The target was a DUF4843 domain-containing protein, with this sequence: MVEFQDAVVTSPATSLGKTYPIISVANGAGLQTRRINLVGRQRPNQESIKFSVDAKESTAVEGVHYTLEGGMVTLPANSSFGDCKFNILRAPSAAGTSVVLVLVLEGNGSDIKPNENYKRLGFRITL

The starting minibinder had this sequence: VSLKSRIERLERKLERNSSIDPYVKSKIKEIIKYLSRDSSLFRDLRRVLDEYDYEDYYYIHFIAENYVSGKITPNQVIDRLELYVEYSI

In silico complex, binder last:
């Protein structure tokens, strides 16, 4: 089972009534790396974990505010951790505004599934 | 349900699991021992982490770090460990 490490908290604070953390990032911040956990036994072979964008929760536009660059996380063999990587692009500035990007873990399409409680992580991109 | 009862239940689940590496089982047993102690759990667990050959790639390290950092309670440690054992098949 896979989960965002930043989403795993002892007492998830319902900030603004949301069920996942929202991390503030700057316009043009570049490469972001967010750790995911494999909960359970380590895998003997490398695994590929898919992630996508929650269209209902997101206002950021791919190719304008961010890119996922394939939307895959490499989970190394014999490891409990992988790195979710994506880019925050330099979009046109709009002082006093922001957009939201919400990522969703989807698993490996087989026996590695997301933890429903911790599969989402949000980013507020200040333009 | 008491913390002691939850710990005993977790120990039984752990012993019955045949998929978890014996080294990882040993680390879980050490964490459980500290949860059942009274007033010095935080400092005692930190010392246990420093004494063992702890690899950054183990999920157990993540649970222990959160507990030592005060981010989770003893009951939440048990919740996370139960989940780990359940998904180690």
């Amino acid at each position: 089972m896979v989960e965002f490490q930043d989403a795993v908290v002892t007492s998830p604070a319902t900030s603004l009534g949301k069920t996942y953390p929202i991390i503030s990032v700057a316009n043009g911040a570049g490469l972001q790396t967010r750790r995911i956990n494999l909960v359970g036994r380590q895998r003997p072979n490398q695994e590929s974990i898919k992630f996508s964008v929650d269209a209902k929760e997101s206002t950021a536009v791919e190719g304008v505010h961010y890119t996922l660059e394939g939307g895959m996380v490499t989970l190394p063999a014999n490891s409990s951790f992988g790195d979710c990587k994506f880019n925050i692009l330099r979009a046109p500035s709009a002082a006093g505004t922001s957009v939201v990007l919400v990522l969703v873990l989807e698993g490996n399409g087989s026996d590695i599934k997301p933890n429903e409680n911790y599969k989402r992580l949000g980013f507020r991109i200040t333009l | 349900v008491s913390l002691k009862s939850r710990i005993e239940r977790l120990e039984r689940k752990l012993e019955r699991n045949s998929s978890i590496d014996p080294y990882v089982k040993s680390k879980i047993k050490e964490i459980i021992k500290y949860l059942s102690r009274d007033s010095s759990l935080f400092r005692d667990l930190r010392r246990v982490l420093d004494e063992y050959d702890y690899e950054d790639y183990y999920y157990i390290h993540f649970i222990a770090e959160n507990y030592v950092s005060g981010k989770i309670t003893p009951n939440q440690v048990i919740d996370r460990l139960e989940l780990y054992v359940e998904y180690s098949i």

Every structure and outcome here was predicted by computation, and none was measured in an experiment.

The first candidate carried R80V/L83W, both in the binder's fifth helix. Arg80 had formed a salt bridge with the target's Glu3, and Leu83 had rested against the target's Met1. The bottom line on R80V/L83W was far poorer predicted binding, so the starting design remained the running best. The variant had no reliable placement on the target. Valine cannot replace arginine's charge, and tryptophan may have been too bulky for leucine's place, but either edit could have been responsible.

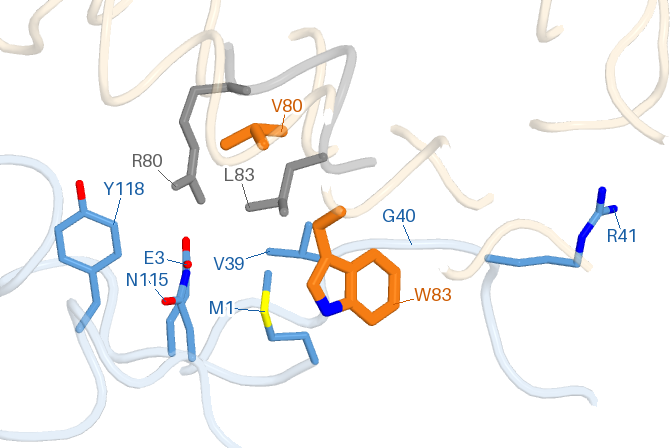
R80V/L83W near the target's Met1, Glu3 and Val39, with old side chains in gray, new ones in orange and target residues in blue. Each close-up shows one of several predicted models, with close polar atoms joined by dashes; the text goes by what most predictions agree on, which may be fewer bonds.

Next came F62W in the fourth helix, where Phe62 had leaned against the target's Gln5 and Phe81. The variant's predicted affinity increased, and it became the running best. Trp62 kept both partners, added a hydrogen bond to Gln5, and reached the target's Val8, Val9 and Asn37. Elsewhere, the binder's Ser19 gained a backbone hydrogen bond to the target's Arg41, its Arg80 met Val8, and its Tyr59 lost a hydrogen bond to the target's Glu3. Tryptophan probably suited this partly greasy, partly polar patch because its larger ring system covers more surface and also offers an NH donor.

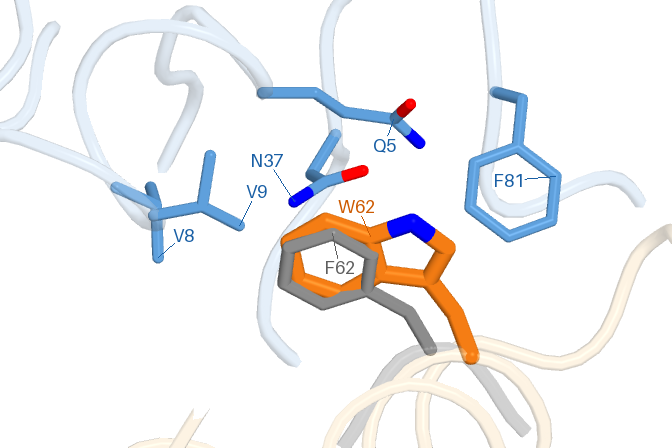
F62W among the target's Gln5, Val8, Val9, Asn37 and Phe81.

With Trp62 carried forward, the next candidate added Y52F/Y87E. Tyr52, in a loop, had made no lasting contact with the target, while Tyr87, in the fifth helix, had touched the target's Met1. The variant was predicted to keep roughly the affinity of the running best, and it was not adopted. Phe52 stayed out of the interface, and Glu87 lay against the target's Met1 and Val39. The binder's Leu83 also reached Val39, but its Ser19 lost the bond to the target's Arg41, and its Tyr58 left the target's Gln42. Gains and losses may have cancelled.

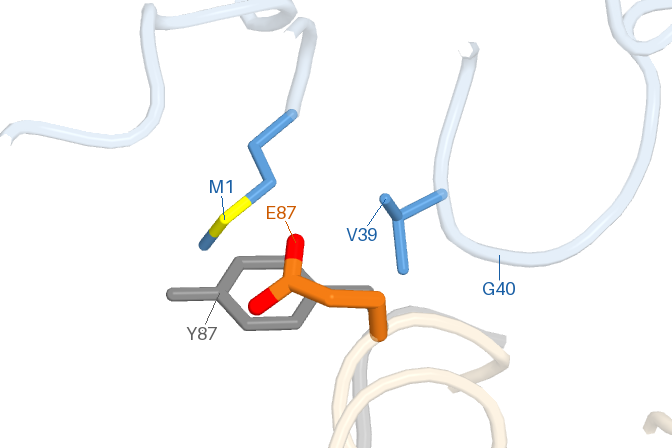
Y87E beside the target's Met1, Val39 and Gly40.

The edit Y59F removed a single hydroxyl from the fourth helix. Tyr59 had sat against the target's Asn37 and Val39, with its backbone hydrogen-bonded to the target's Ser80. The binder carrying Y59F fell far short of the running best in predicted binding and was dropped. No dependable complex emerged. The contacts did not explain this, since phenylalanine keeps both ring and backbone, and the earlier hydrogen bond to the target's Glu3 was already absent from the running best.

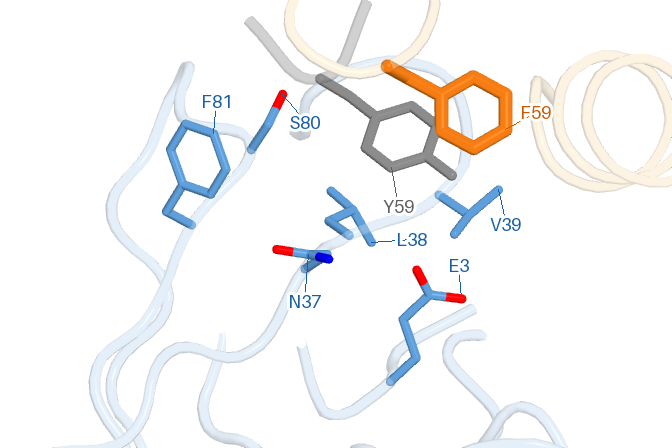
Y59F with the target's Glu3, Asn37, Val39 and Ser80.

R80E/Y84S changed the fifth helix, where Arg80 had paired with the target's Glu3 and touched its Val8, and Tyr84 had covered the target's Gly40. Relative to the running best, this candidate was predicted to bind far worse, and it was set aside. Its position on the target was uncertain. A glutamate facing Glu3 would turn attraction into repulsion, and serine would leave bare the flat glycine surface that a ring can cover. Either change might have done the damage.

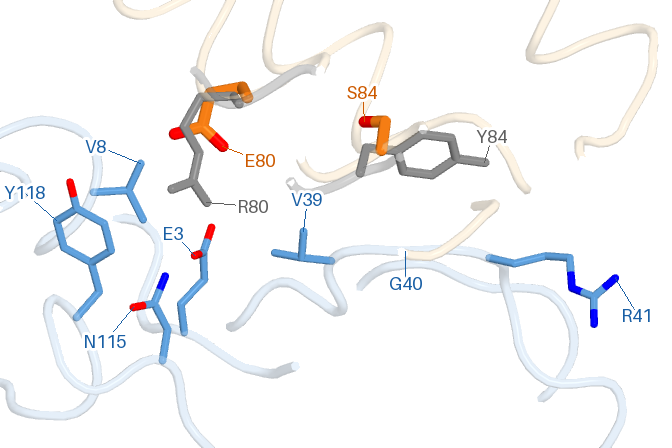
R80E/Y84S laid onto the earlier design's pose, near the target's Glu3, Val8 and Gly40.

W62T/S88E combined edits in the fourth and fifth helices. Trp62 had spanned the target patch around Gln5 and Phe81, while Ser88 had touched the target's Arg41 and hydrogen-bonded to its backbone. Compared with the running best, the pair produced far looser predicted binding and was not kept. No trustworthy arrangement was found. Threonine probably left much of the tryptophan's patch uncovered, and glutamate lacks serine's donor hydroxyl, though this candidate could not separate the effects.

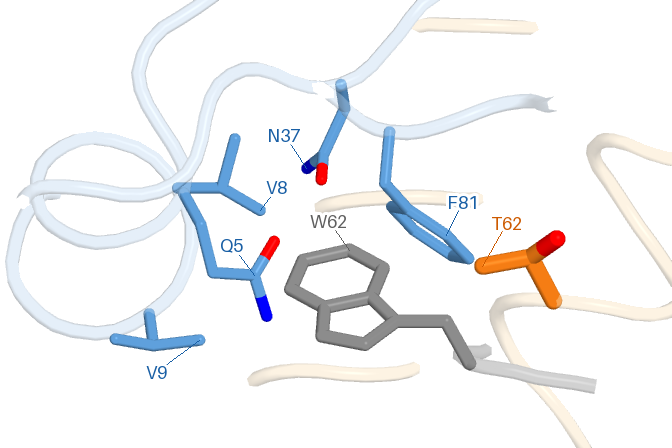
W62T facing the target's Gln5, Val8, Val9, Asn37 and Phe81.

Then came L83P, at the fifth-helix leucine that had rested on the target's Met1. The bottom line was far poorer predicted binding, and the leucine stayed. The variant could not be placed with any certainty. Proline lacks the backbone NH that a helix needs for its internal hydrogen bonds, so it may have distorted the helix that also presented the binder's Arg80 and Tyr84.

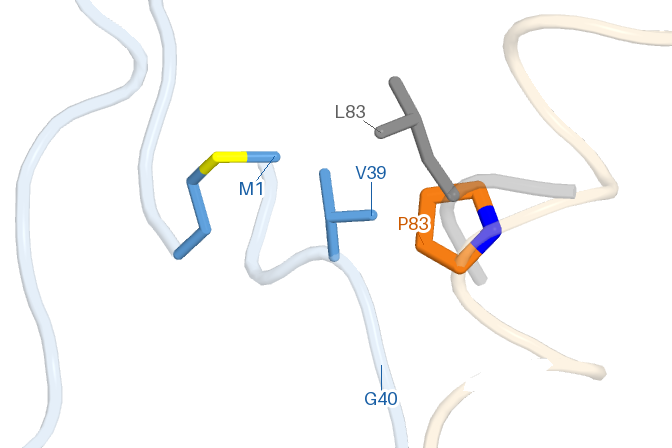
L83P laid onto the earlier design's pose, beside the target's Met1, Val39 and Gly40.

Y59A cut back to a methyl group the tyrosine that had lain on the target's Asn37 and Val39. The variant's predicted affinity decreased sharply, and it was discarded. It had no well-defined binding mode. Losing the ring would plausibly leave a gap, but phenylalanine had kept the ring and also fared badly, which suggested that the position needed the whole tyrosine, hydroxyl included.

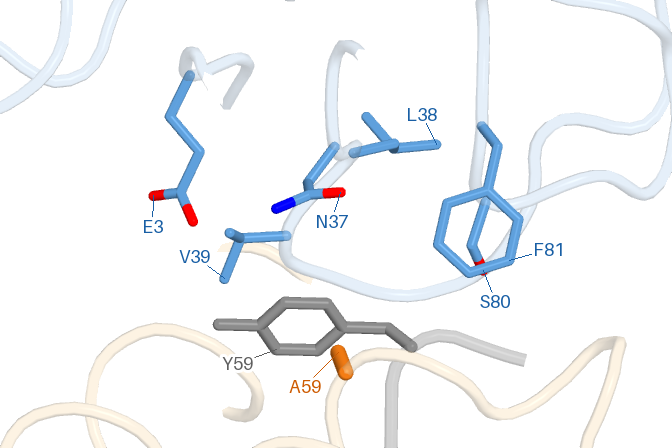
Y59A near the target's Glu3, Asn37, Val39 and Ser80.

Y58H/R80Y replaced the fourth helix's Tyr58, which had touched the target's Gln42, and Arg80, the partner of the target's Glu3 and Val8. This candidate was expected to lose a great deal of affinity, so the running best stood. There was no reliable structure to inspect. Tyrosine at position 80 offered bulk without positive charge, making the missing salt bridge a plausible cause, although the histidine may have contributed.

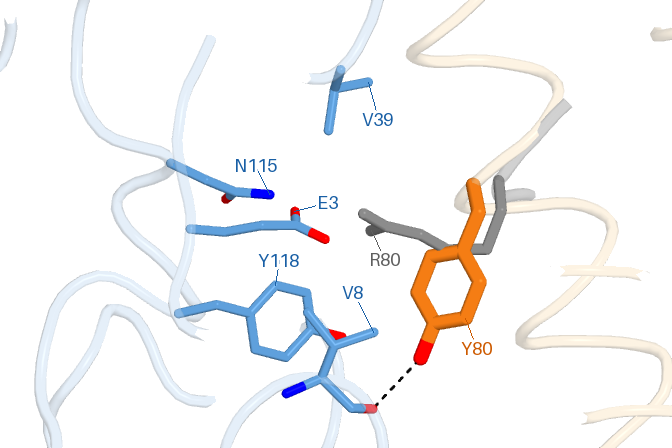
R80Y with the target's Glu3, Val8, Asn115 and Tyr118.

S19G/W62F changed a loop serine and restored the starting residue at position 62. Ser19 had touched the target's Arg41 and bonded to it through the serine's backbone, and Trp62 had covered the patch around the target's Gln5. The binder carrying these edits underperformed the running best in predicted binding and was not retained. Gly19 only grazed Arg41, and Phe62 kept just the target's Gln5 and Phe81, without the hydrogen bond. That fitted the earlier gain from F62W alone, though the glycine's share was unknown.

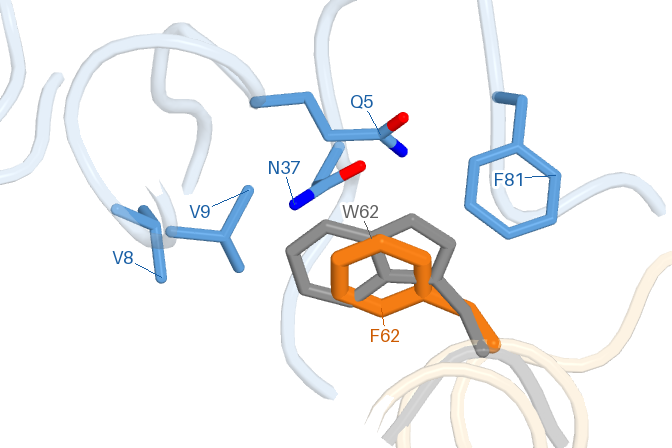
W62F against the target's Gln5, Val8, Val9, Asn37 and Phe81.

In Y59Q/R80D, the edits replaced the tyrosine on the target's Asn37 and Val39 and the arginine paired with its Glu3. Relative to the running best, the candidate was modelled as binding far worse, and it went no further. No convincing complex was obtained. Glutamine offers polarity without an aromatic face, and aspartate would put an acid near Glu3, so both edits had plausible costs.

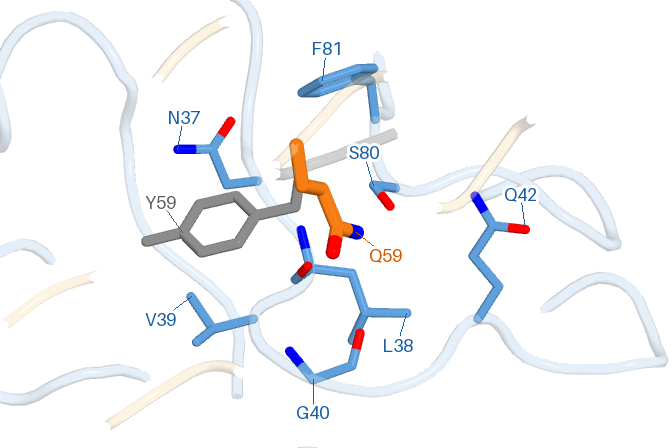
Y59Q laid onto the earlier design's pose, near the target's Asn37, Val39 and Ser80.

K71D/R80V altered a loop lysine that had only brushed the target's Val9, along with the arginine that met the target's Glu3 and Val8. Compared with the running best, these edits produced far looser computed binding and were left behind. The binder's placement was again unresolved. Valine, glutamate, tyrosine and aspartate at position 80 had all accompanied large losses. That pointed toward a need for the salt bridge, although each had come with a second edit.

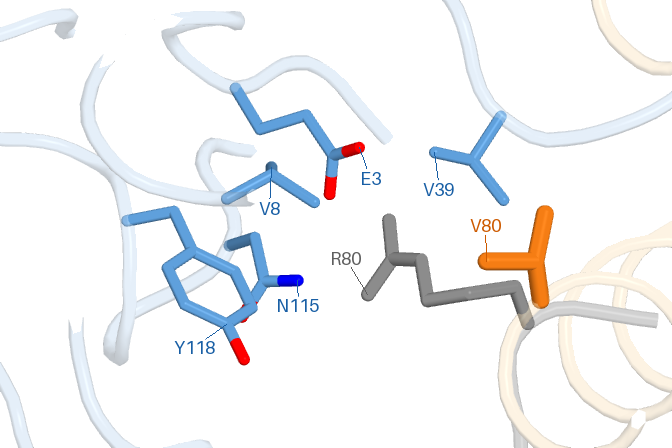
R80V laid onto the earlier design's pose, beside the target's Glu3, Val8 and Tyr118.

Y58V/I89E changed the tyrosine that had touched the target's Gln42 and the binder's terminal residue, whose backbone had hydrogen-bonded to the target's Arg41. The bottom line was that predicted binding was about unaffected, and the running best stayed. Val58 settled against the target's Phe81, while Glu89 hardly reached Arg41. The binder's Tyr57 also lost its contacts with the target's Gln42, Ser79 and Ser80. These loop contacts were apparently dispensable, or were offset by the new one.

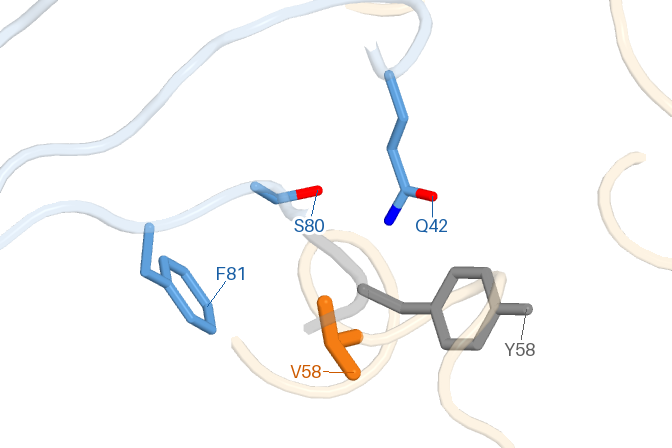
Y58V among the target's Gln42, Ser80 and Phe81.

W62T was then tried alone, removing the ring system that had touched the target's Gln5, Val8, Val9, Asn37 and Phe81. The variant was predicted to lose much of its affinity and was rejected. It found no dependable position on the target. This edit was thus enough for a large loss without S88E, probably because threonine is too short to span the patch, and its branched side chain also suits helices poorly.

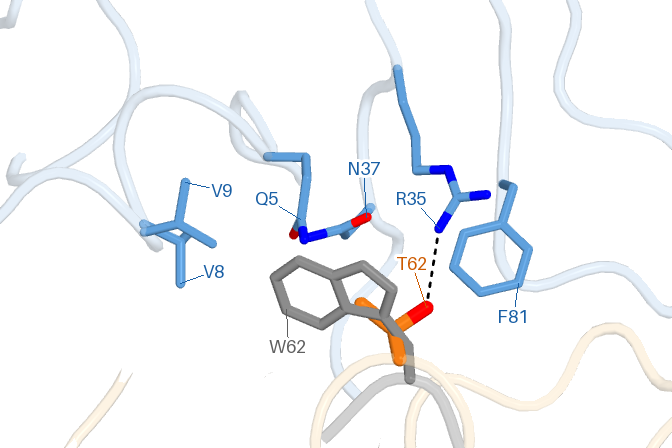
W62T with the target's Gln5, Val8, Val9, Arg35, Asn37 and Phe81.

W62H put histidine in place of the same tryptophan, the hydrogen-bond partner of the target's Gln5. The binder carrying W62H trailed the running best by a wide margin in predicted binding, so Trp62 remained. No clear binding arrangement emerged. Histidine has a ring and an NH, but it is smaller and more polar. Since phenylalanine had supported a defined complex with no donor at all, broad hydrophobic coverage seemed to be the first requirement here.

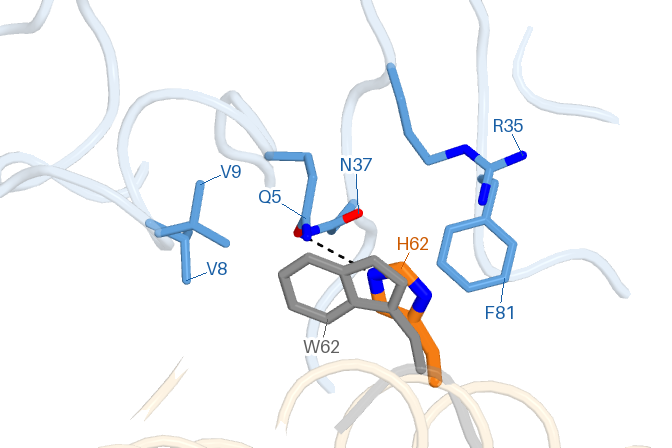
W62H near the target's Gln5, Val8, Val9, Asn37 and Phe81.

Q76K/Y87E made two edits in the fifth helix. Gln76 had had no persistent contact with the target, and Tyr87 had rested on the target's Met1. Relative to the running best, this candidate was predicted to bind better, and both edits were carried forward. Lys76 lay against the target's Val8 and hydrogen-bonded to its Tyr118 and to the backbone of its Val8 and Ser11. Glu87 bonded to the backbone of Met1 and touched both Met1 and the target's Val39, which the binder's Leu83 now reached too. Lysine's long chain and terminal amine are well suited to reaching backbone oxygens. Y87E had made little difference alongside Y52F, which hinted at a role for the lysine, but the gain belonged to the pair.

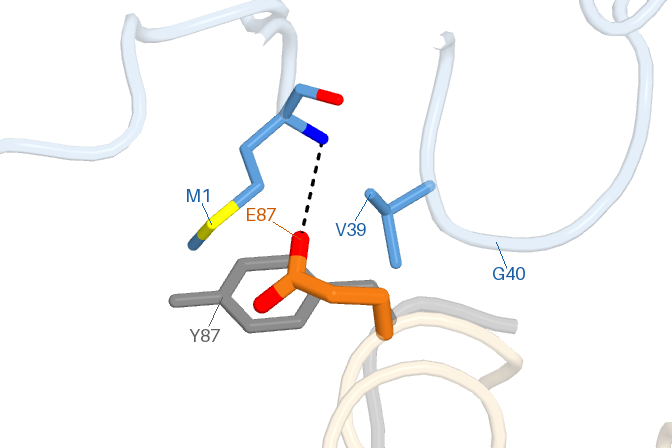
Y87E next to the target's Met1, Val39 and Gly40.

On that background came E55R/D79W. Glu55, in the fourth helix, had hydrogen-bonded through its backbone to the target's Gln42, and Asp79, in the fifth, had skimmed the target's Ala13. Compared with the running best, the pair produced looser predicted binding and was not kept. Arg55 preserved the backbone bond and Trp79 settled onto Ala13, but the binder's Lys76 no longer lay against the target's Val8. The bulky ring may have disturbed the lysine one helical turn away, though the charge reversal at position 55 could also have mattered.

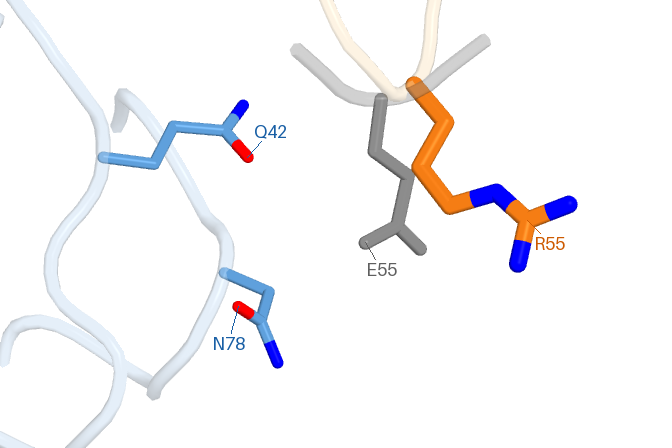
E55R beside the target's Gln42 and Asn78.

D56P/I60V changed the fourth helix, where Asp56 had made only glancing contact with the target's Gln42 and Ile60 had no regular target partner. The bottom line on D56P/I60V was improved predicted binding, and it became the running best. Pro56 still only brushed Gln42, and Val60 stayed out of the interface. The binder's Glu87 lost its contacts with the target's Met1, and its Ser88 stopped resting on the target's Arg41, so the contacts did not explain the gain. Proline is often tolerated near the start of a helix and may have stiffened this one, or valine may have adjusted the binder's internal packing.

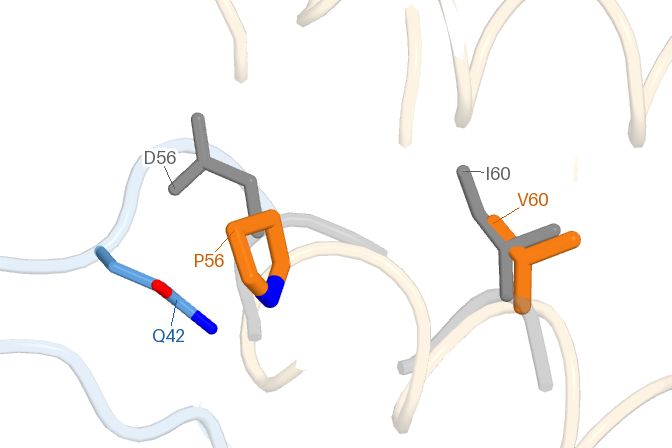
D56P/I60V with the target's Gln42.

That candidate was the best overall, carrying D56P/I60V/F62W/Q76K/Y87E. It was predicted to bind far better than the starting design, with a confidently modelled interface. Its sequence was: VSLKSRIERLERKLERNSSIDPYVKSKIKEIIKYLSRDSSLFRDLRRVLDEYDYEPYYYVHWIAENYVSGKITPNKVIDRLELYVEESI

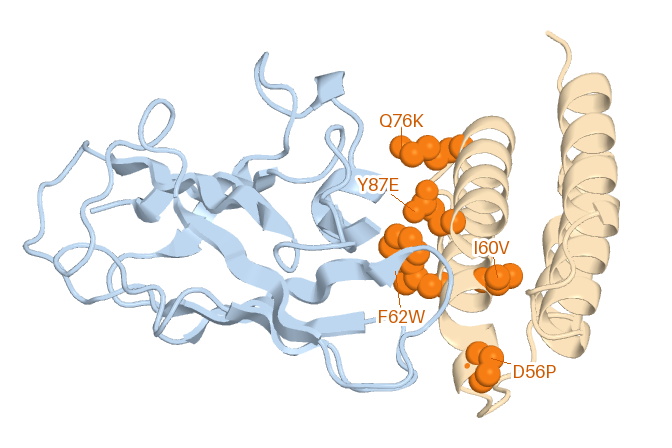
The whole final complex, with the target in pale blue, the binder in pale orange and the side chains that differ from the start as orange spheres.

Taken together, the predictions favored an interface carried by the binder's fourth and fifth helices. On the fourth, they favored tryptophan at position 62, covering the target's Val8, Val9 and Phe81 and hydrogen-bonding to its Gln5, and tyrosine at 59, against the target's Asn37 and Val39. Single edits supported both choices. On the fifth, the evidence from paired edits favored arginine at 80, opposite the target's Glu3, and lysine at 76 together with glutamate at 87. In the final complex that lysine reached the target's Val8 and Tyr118, while the glutamate lay on the target's Val39 and bonded backbone to backbone with its Arg41. The binder's Leu83 and Tyr84 supplied hydrophobic cover for the target's Met1, Val39 and Gly40.

The predictions also favored proline at binder position 56 together with valine at 60, and tolerated the changes tried at 52, 58 and 89. They argued against a small or strongly polar residue at 62, against trimming Tyr59 even by its hydroxyl, against proline within the helix at 83, and against every combination tried that took the positive charge from position 80.